# Side-chain swaps in a minibinder against a DUF2190 family protein

The target is a DUF2190 family protein from Planctomycetota.

Target sequence, possibly a single domain: MGAQLIRLGLRINYTAPSDIDYGDVVIQGDLVGIATRDIKSGEVGRIALAGLFGIVKDTGVSTGMTAGTKVYWDDTAKFATASDGGGLNKLLGVSTRDADDGDRFVRVLMGGNVVAASAEA

Starting 66-residue minibinder, the first baseline: SYEEEEDEAAVEEDLKEVAAVFRKMSLANLKKFAKFLQDVGAQNGEKSSNFLKMLISLLKVIAEKQ

Predicted structure:
């Protein structure tokens, strides 16, 4: 379980290329979504592409986030982080609440080009 | 019980939380997000009342910044 849709979701039909579990962060090219149910390989299920999500985050020292922070997915460690991992971590969205270092979840607004609210140049 | 009231209050709080993020976003990114939501929502037939409320809130913020 990496993520859960809280509310305000936008879901699409998605044909699973392999077995997908409820709460998996699904990354396929530029597509980033959250599985809202288990989907067997080759079957059509539902993934959420946008909305308000609770995402498992890193709980170590200096892992807190202020609201409005870009949130990335570390697909190796299977958690949300504020670090882009030197370009390796996929952007999920923007945090909607402060999260403390010890919090296991961060609330994230996901979808399309929600990126870079604070990073305009 | 207040199941109906609780559900609506939770939605309203979530909409306020998300709108605060919208107000920090650039107009260009707000427009891109609105286009994404409208295009994908129409293509997939998304008609959830709460999703539509978020989209309306987003469009209001766009109008305020224009």
């Amino acid at each position: 379980m990496g993520a859960q849709l809280i509310r305000l979701g936008l879901r699409i039909n998605y044909t699973a290329p392999s077995d997908i579990d409820y709460g998996d962060v699904v990354i396929q090219g530029d597509l980033v979504g959250i599985a809202t149910r288990d989907i067997k390989s080759g079957e059509v299920g539902r993934i959420a592409l946008a909305g308000l999500f609770g995402i498992v985050k890193d709980t170590g020292v200096s892992t807190g986030m202020t609201a409005g922070t870009k949130v990335y997915w570390d697909d190796t460690a299977k958690f949300a982080t504020a670090s882009d991992g030197g370009g390796l971590n996929k952007l999920l969205g923007v945090s909607t609440r402060d999260a403390d270092d010890g919090d296991r979840f961060v609330r994230v607004l996901m979808g399309g080009n929600v990126v870079a609210a604070s990073a305009e140049a | 019980s207040y199941e109906e009231e609780e559900d609506e209050a939770a939605v309203e709080e979530d909409l306020k939380e998300v709108a605060a993020v919208f107000r920090k976003m650039s107009l260009a990114n707000l427009k891109k997000f609105a286009k994404f939501l409208q295009d994908v929502g129409a293509q997939n037939g998304e008609k959830s009342s709460n999703f539509l409320k978020m989209l309306i809130s987003l469009l209001k913020v766009i109008a305020e910044k224009q």

Nothing here was measured: all structures and binding effects are computational predictions.

## 1. A10→Y

Think of A10→Y as a large predicted downgrade to binding. In the binder's first helix, A10 had just grazed target R7, whereas tyrosine found no lasting partner. Binder E46 gained a salt bridge to target R11, but binder M54 lost target L8. The ring may have been too bulky for this spot. The baseline was unchanged.

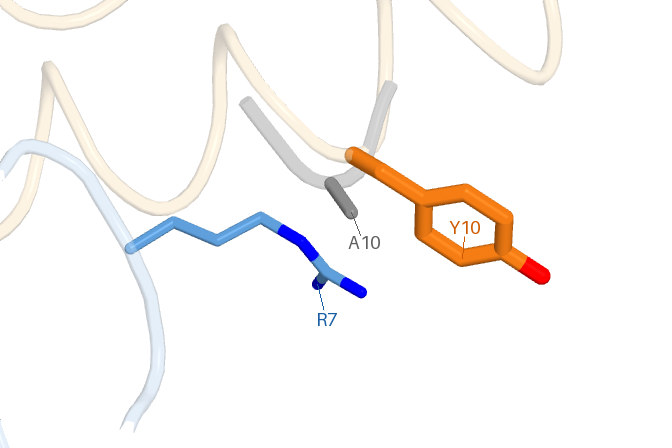
A10→Y beside target R7, with the old side chain gray, the new one orange and target residues blue. Each close-up shows one of several predicted models, with close polar atoms joined by dashes; some don't hold up in repeat predictions, and the text doesn't count them.

## 2. D14→F

For D14→F, the prediction against the target was strongly unfavorable. D14, in the first helix, had formed salt bridges with target R7 and R107 and rested against target L52. With phenylalanine, the complex could not be modelled reliably, so its new contacts are unknown. Removing a negative charge from between arginines was the likely problem, and the aspartate stayed.

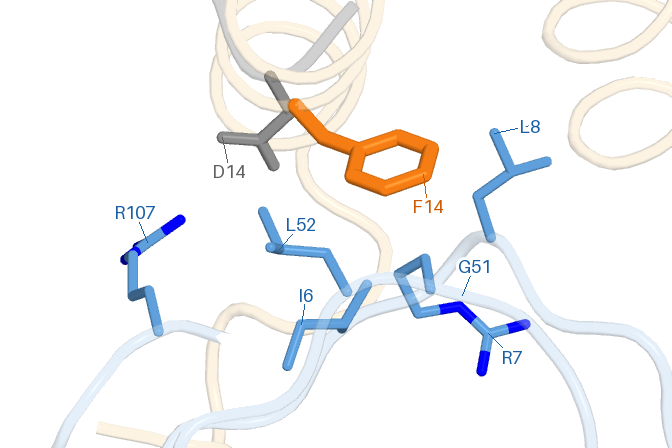
D14→F with target R7, L8, L52 and R107.

## 3. N50→V

I'd call N50→V a predicted loser for binding the target. In the third helix, N50 had only brushed target L8. Valine settled against that leucine, while binder E6 gained a salt bridge to target R7 and binder K24 a hydrogen bond to the backbone of target A67. These gains do not explain the decline, and the swap was dropped.

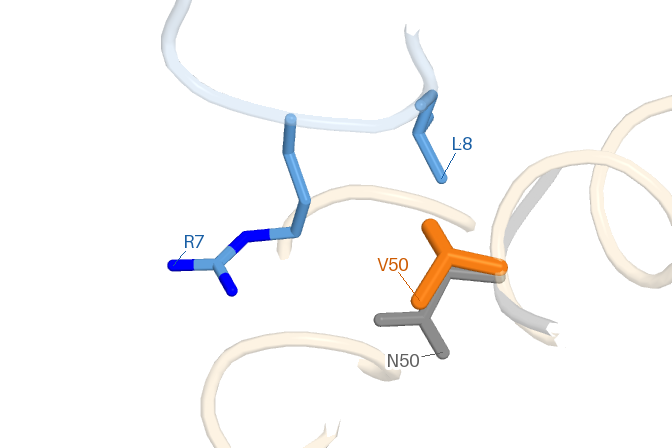
N50→V near target R7 and L8.

## 4. E17→R

With E17→R, the binder's predicted affinity for the target fell sharply. From the first helix, E17 had hydrogen-bonded to target T96 and formed salt bridges with target R97 and R107. Arginine still lay against T96 and R97 and bonded to the T96 backbone, but it put positive charge beside R97. Attraction had probably become repulsion, which a new bridge from binder D14 to R97 did not offset. The baseline kept E17.

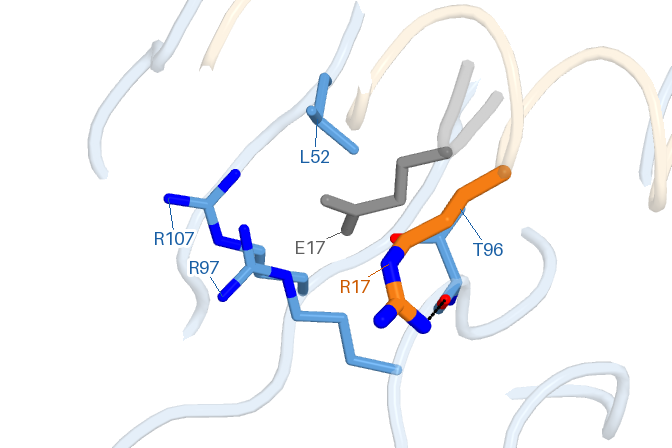
E17→R with target T96, R97 and R107.

## 5. K32→R

Bearing K32→R, the binder was predicted to bind the target with about the same strength. K32, in the second helix, had no steady partner, and arginine only skimmed target V114 and S118. Keeping the same charge at the rim of the interface apparently changed little, so the baseline stood.

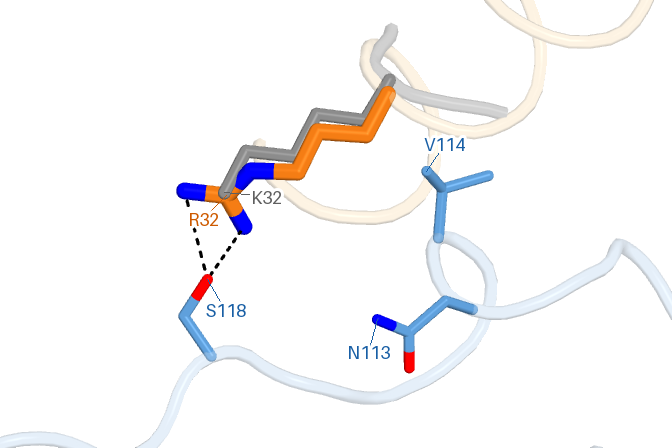
K32→R near target V114 and S118.

## 6. M25→I

Within the binder, M25→I left predicted affinity essentially unaltered. M25, in the loop after the first helix, had made no persistent contact, and isoleucine just reached target V94. The binder shifted: its V21 gained target A67 and G68 and its E6 paired with target R7, while its L15, N44 and E46 lost target L8, I12 and L10, respectively. Gains and losses may have cancelled. The swap was not kept.

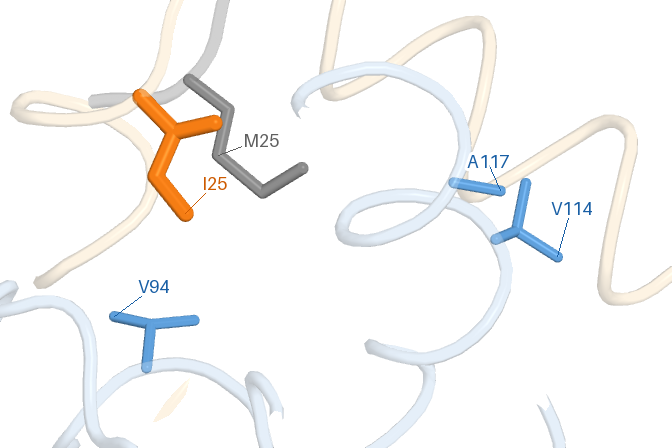
M25→I near target V94, V114 and A117.

## 7. F33→Q

Think of F33→Q as a major downgrade to modelled binding. The ring of F33, in the second helix, had covered target L109, G111 and V114. Glutamine kept the latter two and hydrogen-bonded to the G111 backbone, but lost L109. Binder L15 and M54 also came away from target L8. A hydrogen bond seemed a poor exchange for a broad nonpolar surface, and F33 remained.

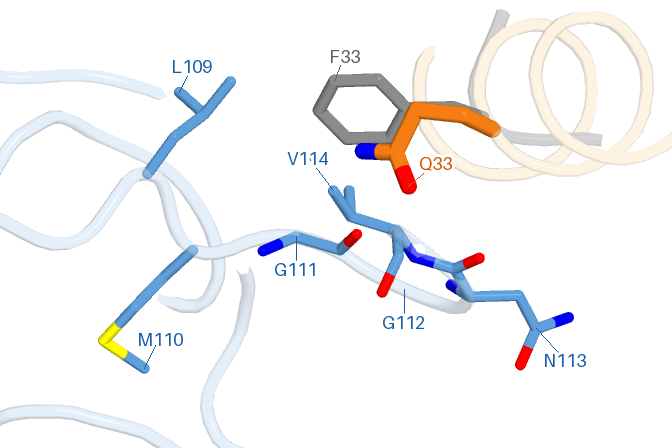
F33→Q with target L109, G111 and V114.

## 8. K47→E

For K47→E, the prediction against the target was favorable. K47, in the loop before the third helix, had no stable contact, and glutamate only grazed target G9 and L10. The larger changes were next door. Binder E46 made a backbone-to-backbone hydrogen bond with target R11, and binder S48 made one with target G9 and also bonded to the backbone of target L8. Binder N44 lost target I12, and E46 lost its packing against target L10.

The charge reversal may have helped the loop settle along the edge of this target strand, which has arginines nearby. This mutant became the baseline.

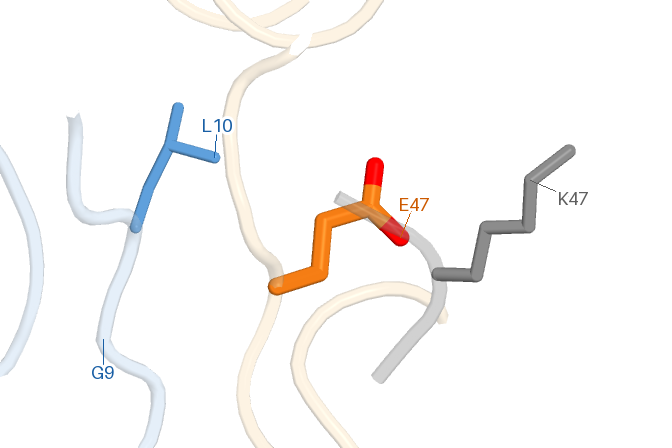
K47→E near target G9 and L10, with the old binder laid onto the new pose.

## 9. S49→Q

I'd call S49→Q neutral for predicted binding. Early in the third helix, S49 had lightly touched target L8. Glutamine held no contact, although binder F51 picked up L8. One polar residue apparently served as well as another here, and the baseline remained the K47→E design.

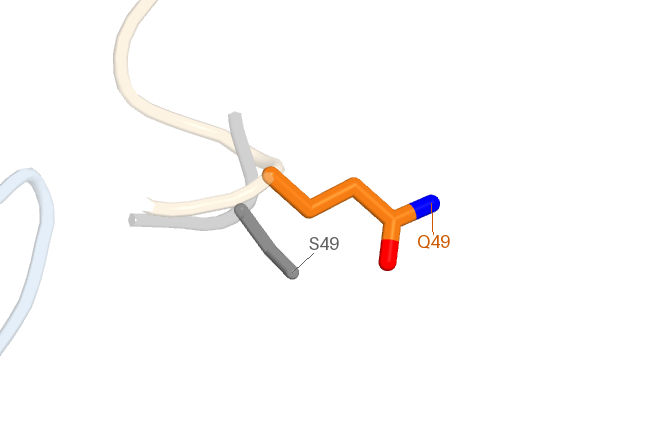
S49→Q, with no target residue close enough to be drawn.

## 10. V21→S

With V21→S, predicted affinity dropped steeply. V21, in the first helix, had nestled against target V94 and T96, whereas serine made only glancing contact with target S95, T96 and L109. Binder S48 lost its hold on target L8 and G9, and binder F36 lost target G112. The smaller, polar side chain probably left this patch underfilled. Valine was retained.

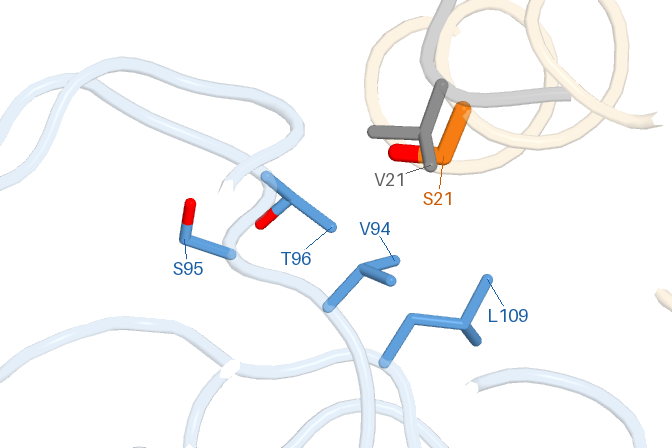
V21→S with target V94, S95, T96 and L109.

## 11. F36→Y

Bearing F36→Y, the binder was expected to bind about as strongly as before. F36, in the second helix, had lain against target L49, G111, G112 and N113. Tyrosine kept only the glycines, while binder K32 gained target V114. Preserving the ring may have been enough, but the hydroxyl brought no evident benefit, and the baseline did not change.

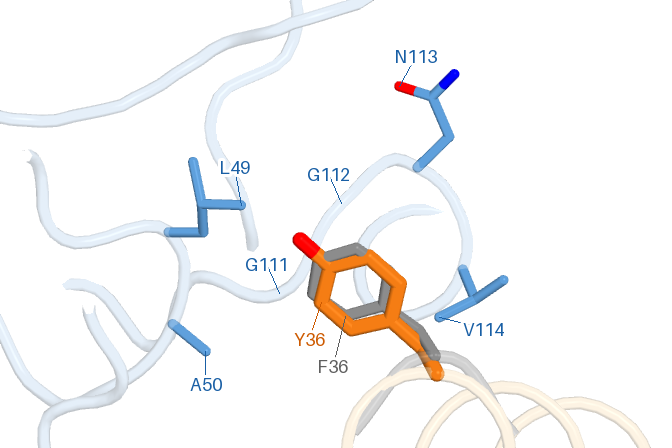
F36→Y with target L49, G111, G112 and N113.

## 12. M54→F

Within the binder, M54→F increased predicted affinity for the target. From the third helix, methionine had reached only target L8, whereas phenylalanine spanned L8, G51 and L109. The binder repositioned, bringing its A10, D14 and E17 snugly against target R7, L8 and R107, respectively. In exchange, binder F33 lost target L109, and binder F36 lost target G111 and G112.

The ring probably filled this nonpolar patch more completely, helped by the absence of a side chain on G51. The new baseline carried K47→E/M54→F.

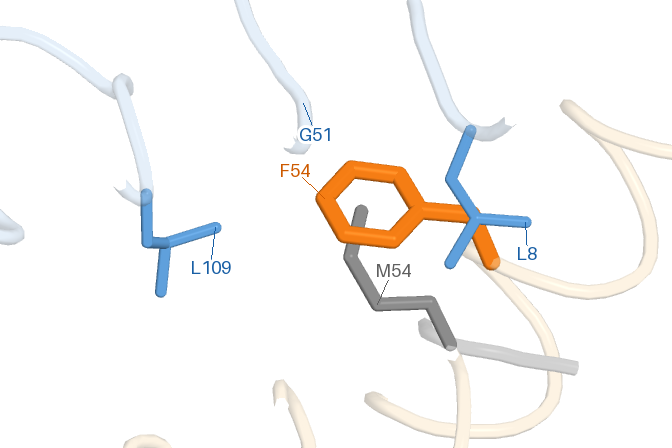
M54→F with target L8, G51 and L109.

## 13. N29→F

Think of N29→F as a severe predicted downgrade to binding. In this baseline, N29 of the second helix rested on target V114, but phenylalanine found no steady partner. Binder D14 and L15 lost target L8, and packing against target R7 passed from binder A10 to V11 and D14. The ring may not have fitted where the smaller amide had, and it was discarded.

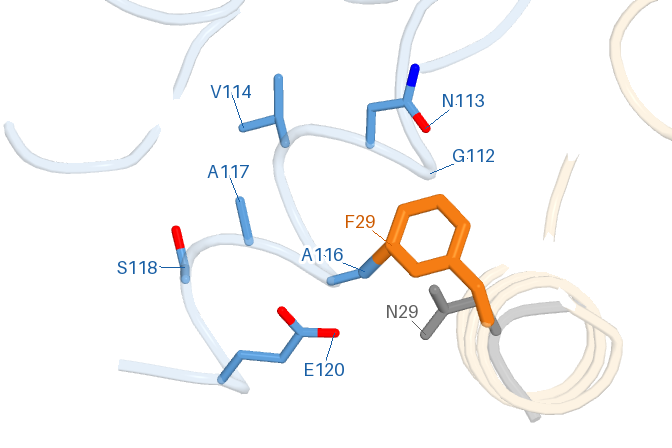
N29→F near target N113, V114 and S118.

## 14. M25→R

For M25→R, the prediction against the target was heavily unfavorable. By now, binder loop residue M25 lay against target V115 and S118. Arginine merely brushed target V94 and A116, and the binder moved, undoing the packing that its A10, D14 and E17 had gained with M54→F. Isoleucine had been tolerated here, though in an earlier baseline, so the site may prefer an uncharged, nonpolar residue. M25 stayed.

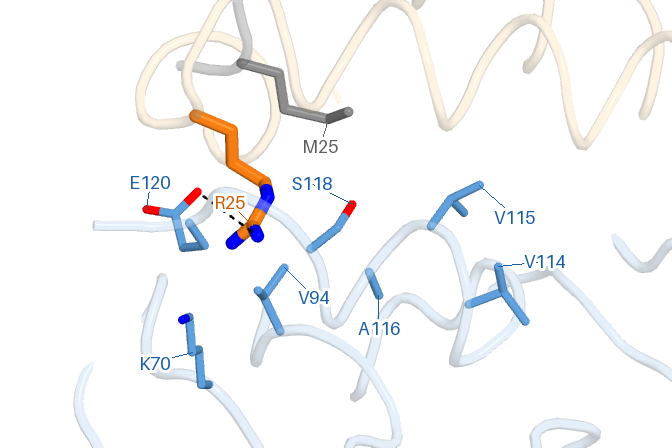
M25→R with target V94, V115, A116 and S118.

## 15. Y2→K

I'd call Y2→K a loser for predicted binding. Neither residue, at the binder's N-terminal end, made a sustained contact with the target, so the contacts offer no explanation. The baseline kept its tyrosine.

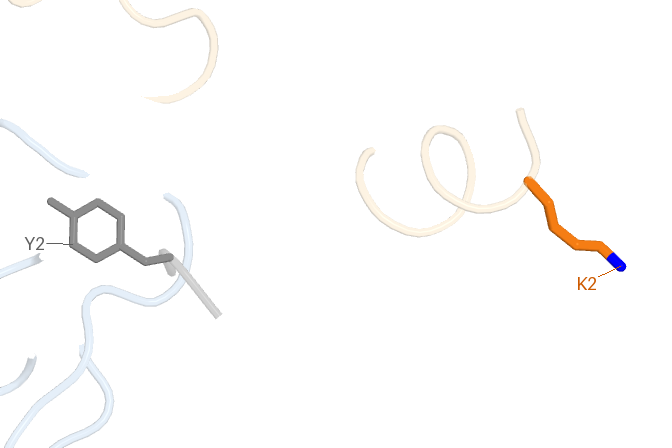
Y2→K, with the old binder laid onto the new pose and no target residue close enough to be drawn.

## 16. E3→I

With E3→I, computed affinity fell a long way. Neither side chain in this N-terminal loop engaged the target. Further along, binder D14 and V18 lost target L8 and binder A10 lost target R7, although other contacts formed with R7. Losing negative charge near an arginine-rich surface might have mattered, but the contacts establish no direct cause. The swap was not adopted.

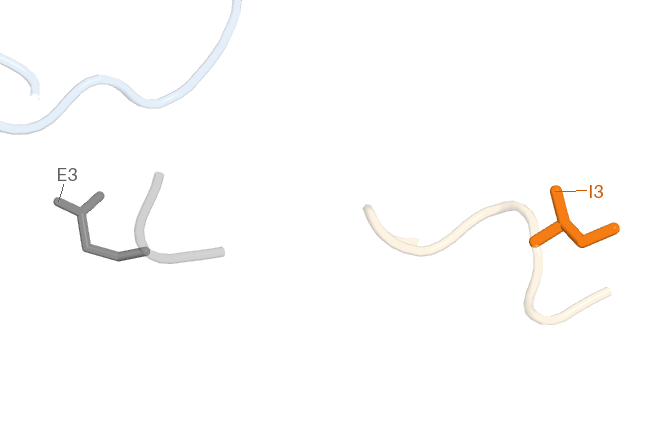
E3→I, with the old binder laid onto the new pose and no target residue near enough to appear.

## 17. F33→L

Bearing F33→L, the binder was predicted to bind much less strongly. In this baseline, the second helix's F33 contacted target A50, G111 and V115. Leucine lost A50, and binder D14 and V18 slipped off target L8. Together with the glutamine mutant, this suggested that the site needs the ring's size and shape as well as nonpolar character. F33 was kept.

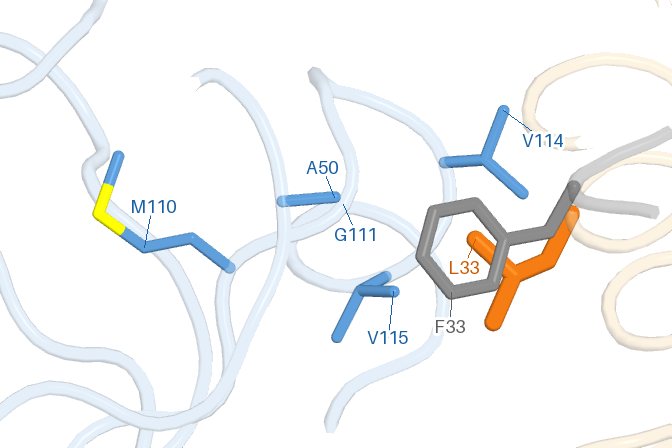
F33→L with target A50, G111 and V115.

## 18. F22→L

Within the binder, F22→L greatly decreased predicted affinity. Both side chains reached target L109 from the first helix, so the direct contact does not explain the drop. However, binder A10, D14 and E17 lost their packing against target R7, L8 and R107. The ring may have supported the binder's shape or orientation. The baseline stood.

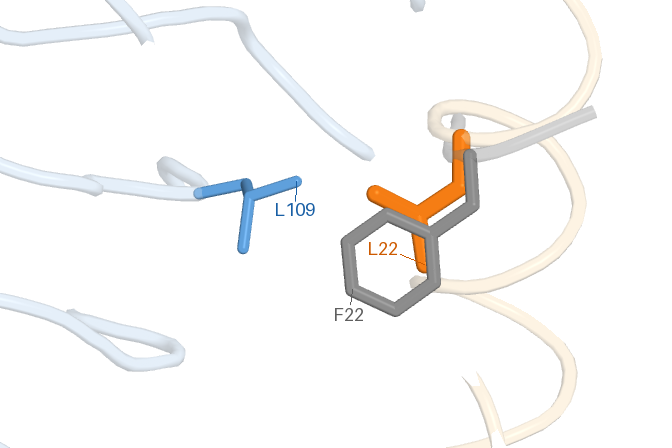
F22→L beside target L109.

## What this target wants from a binder

The best design carried K47→E/M54→F. It was predicted to bind far better than the start, and its interface was modelled with confidence.

Final sequence: SYEEEEDEAAVEEDLKEVAAVFRKMSLANLKKFAKFLQDVGAQNGEESSNFLKFLISLLKVIAEKQ

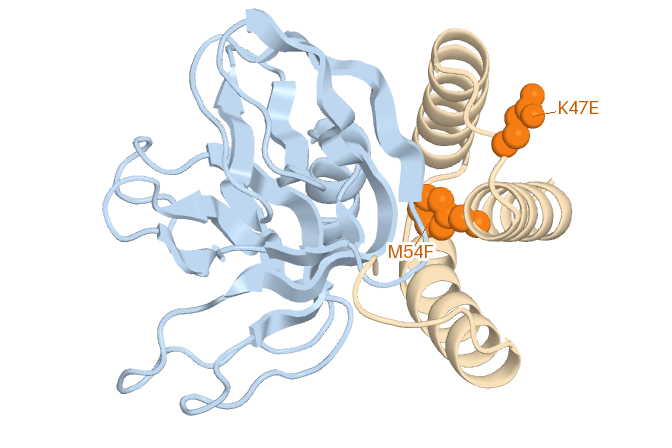
The final complex, with the target pale blue, the binder pale orange and the side chains that differ from the start as orange spheres.

The predictions favor acidic residues at binder positions 14 and 17, facing target R7, R97 and R107. Beside them, they favor a well-filled nonpolar patch: binder V21 against target T96 and L109, F22 against L109, F33 against A50, G111 and V115, and F54 across L8, G51 and L109. Binder L15 and V18 also covered target L8, while F36, L37, V40 and F51 surrounded target L10. Of these supporting positions, only 36 was varied, and it accepted tyrosine.

Along the target strand, the predictions favor glutamate over lysine at binder position 47, apparently for an indirect effect. In the final model, E47 had no steady contact, while its neighbor E46 held target R11 through both backbone and charge. Binder N44 and N50 hydrogen-bonded to the backbone of target N13 and R7, respectively.

The predictions argue against removing or reversing the charges at binder 14 and 17, shrinking the side chains at 21, 22 or 33, placing bulky rings at 10 or 29, and putting arginine at 25 or valine at 50. Conservative swaps at 32 and 49 were tolerated, but those at 2 and 3 were costly, so a position away from the interface should not be assumed free to change.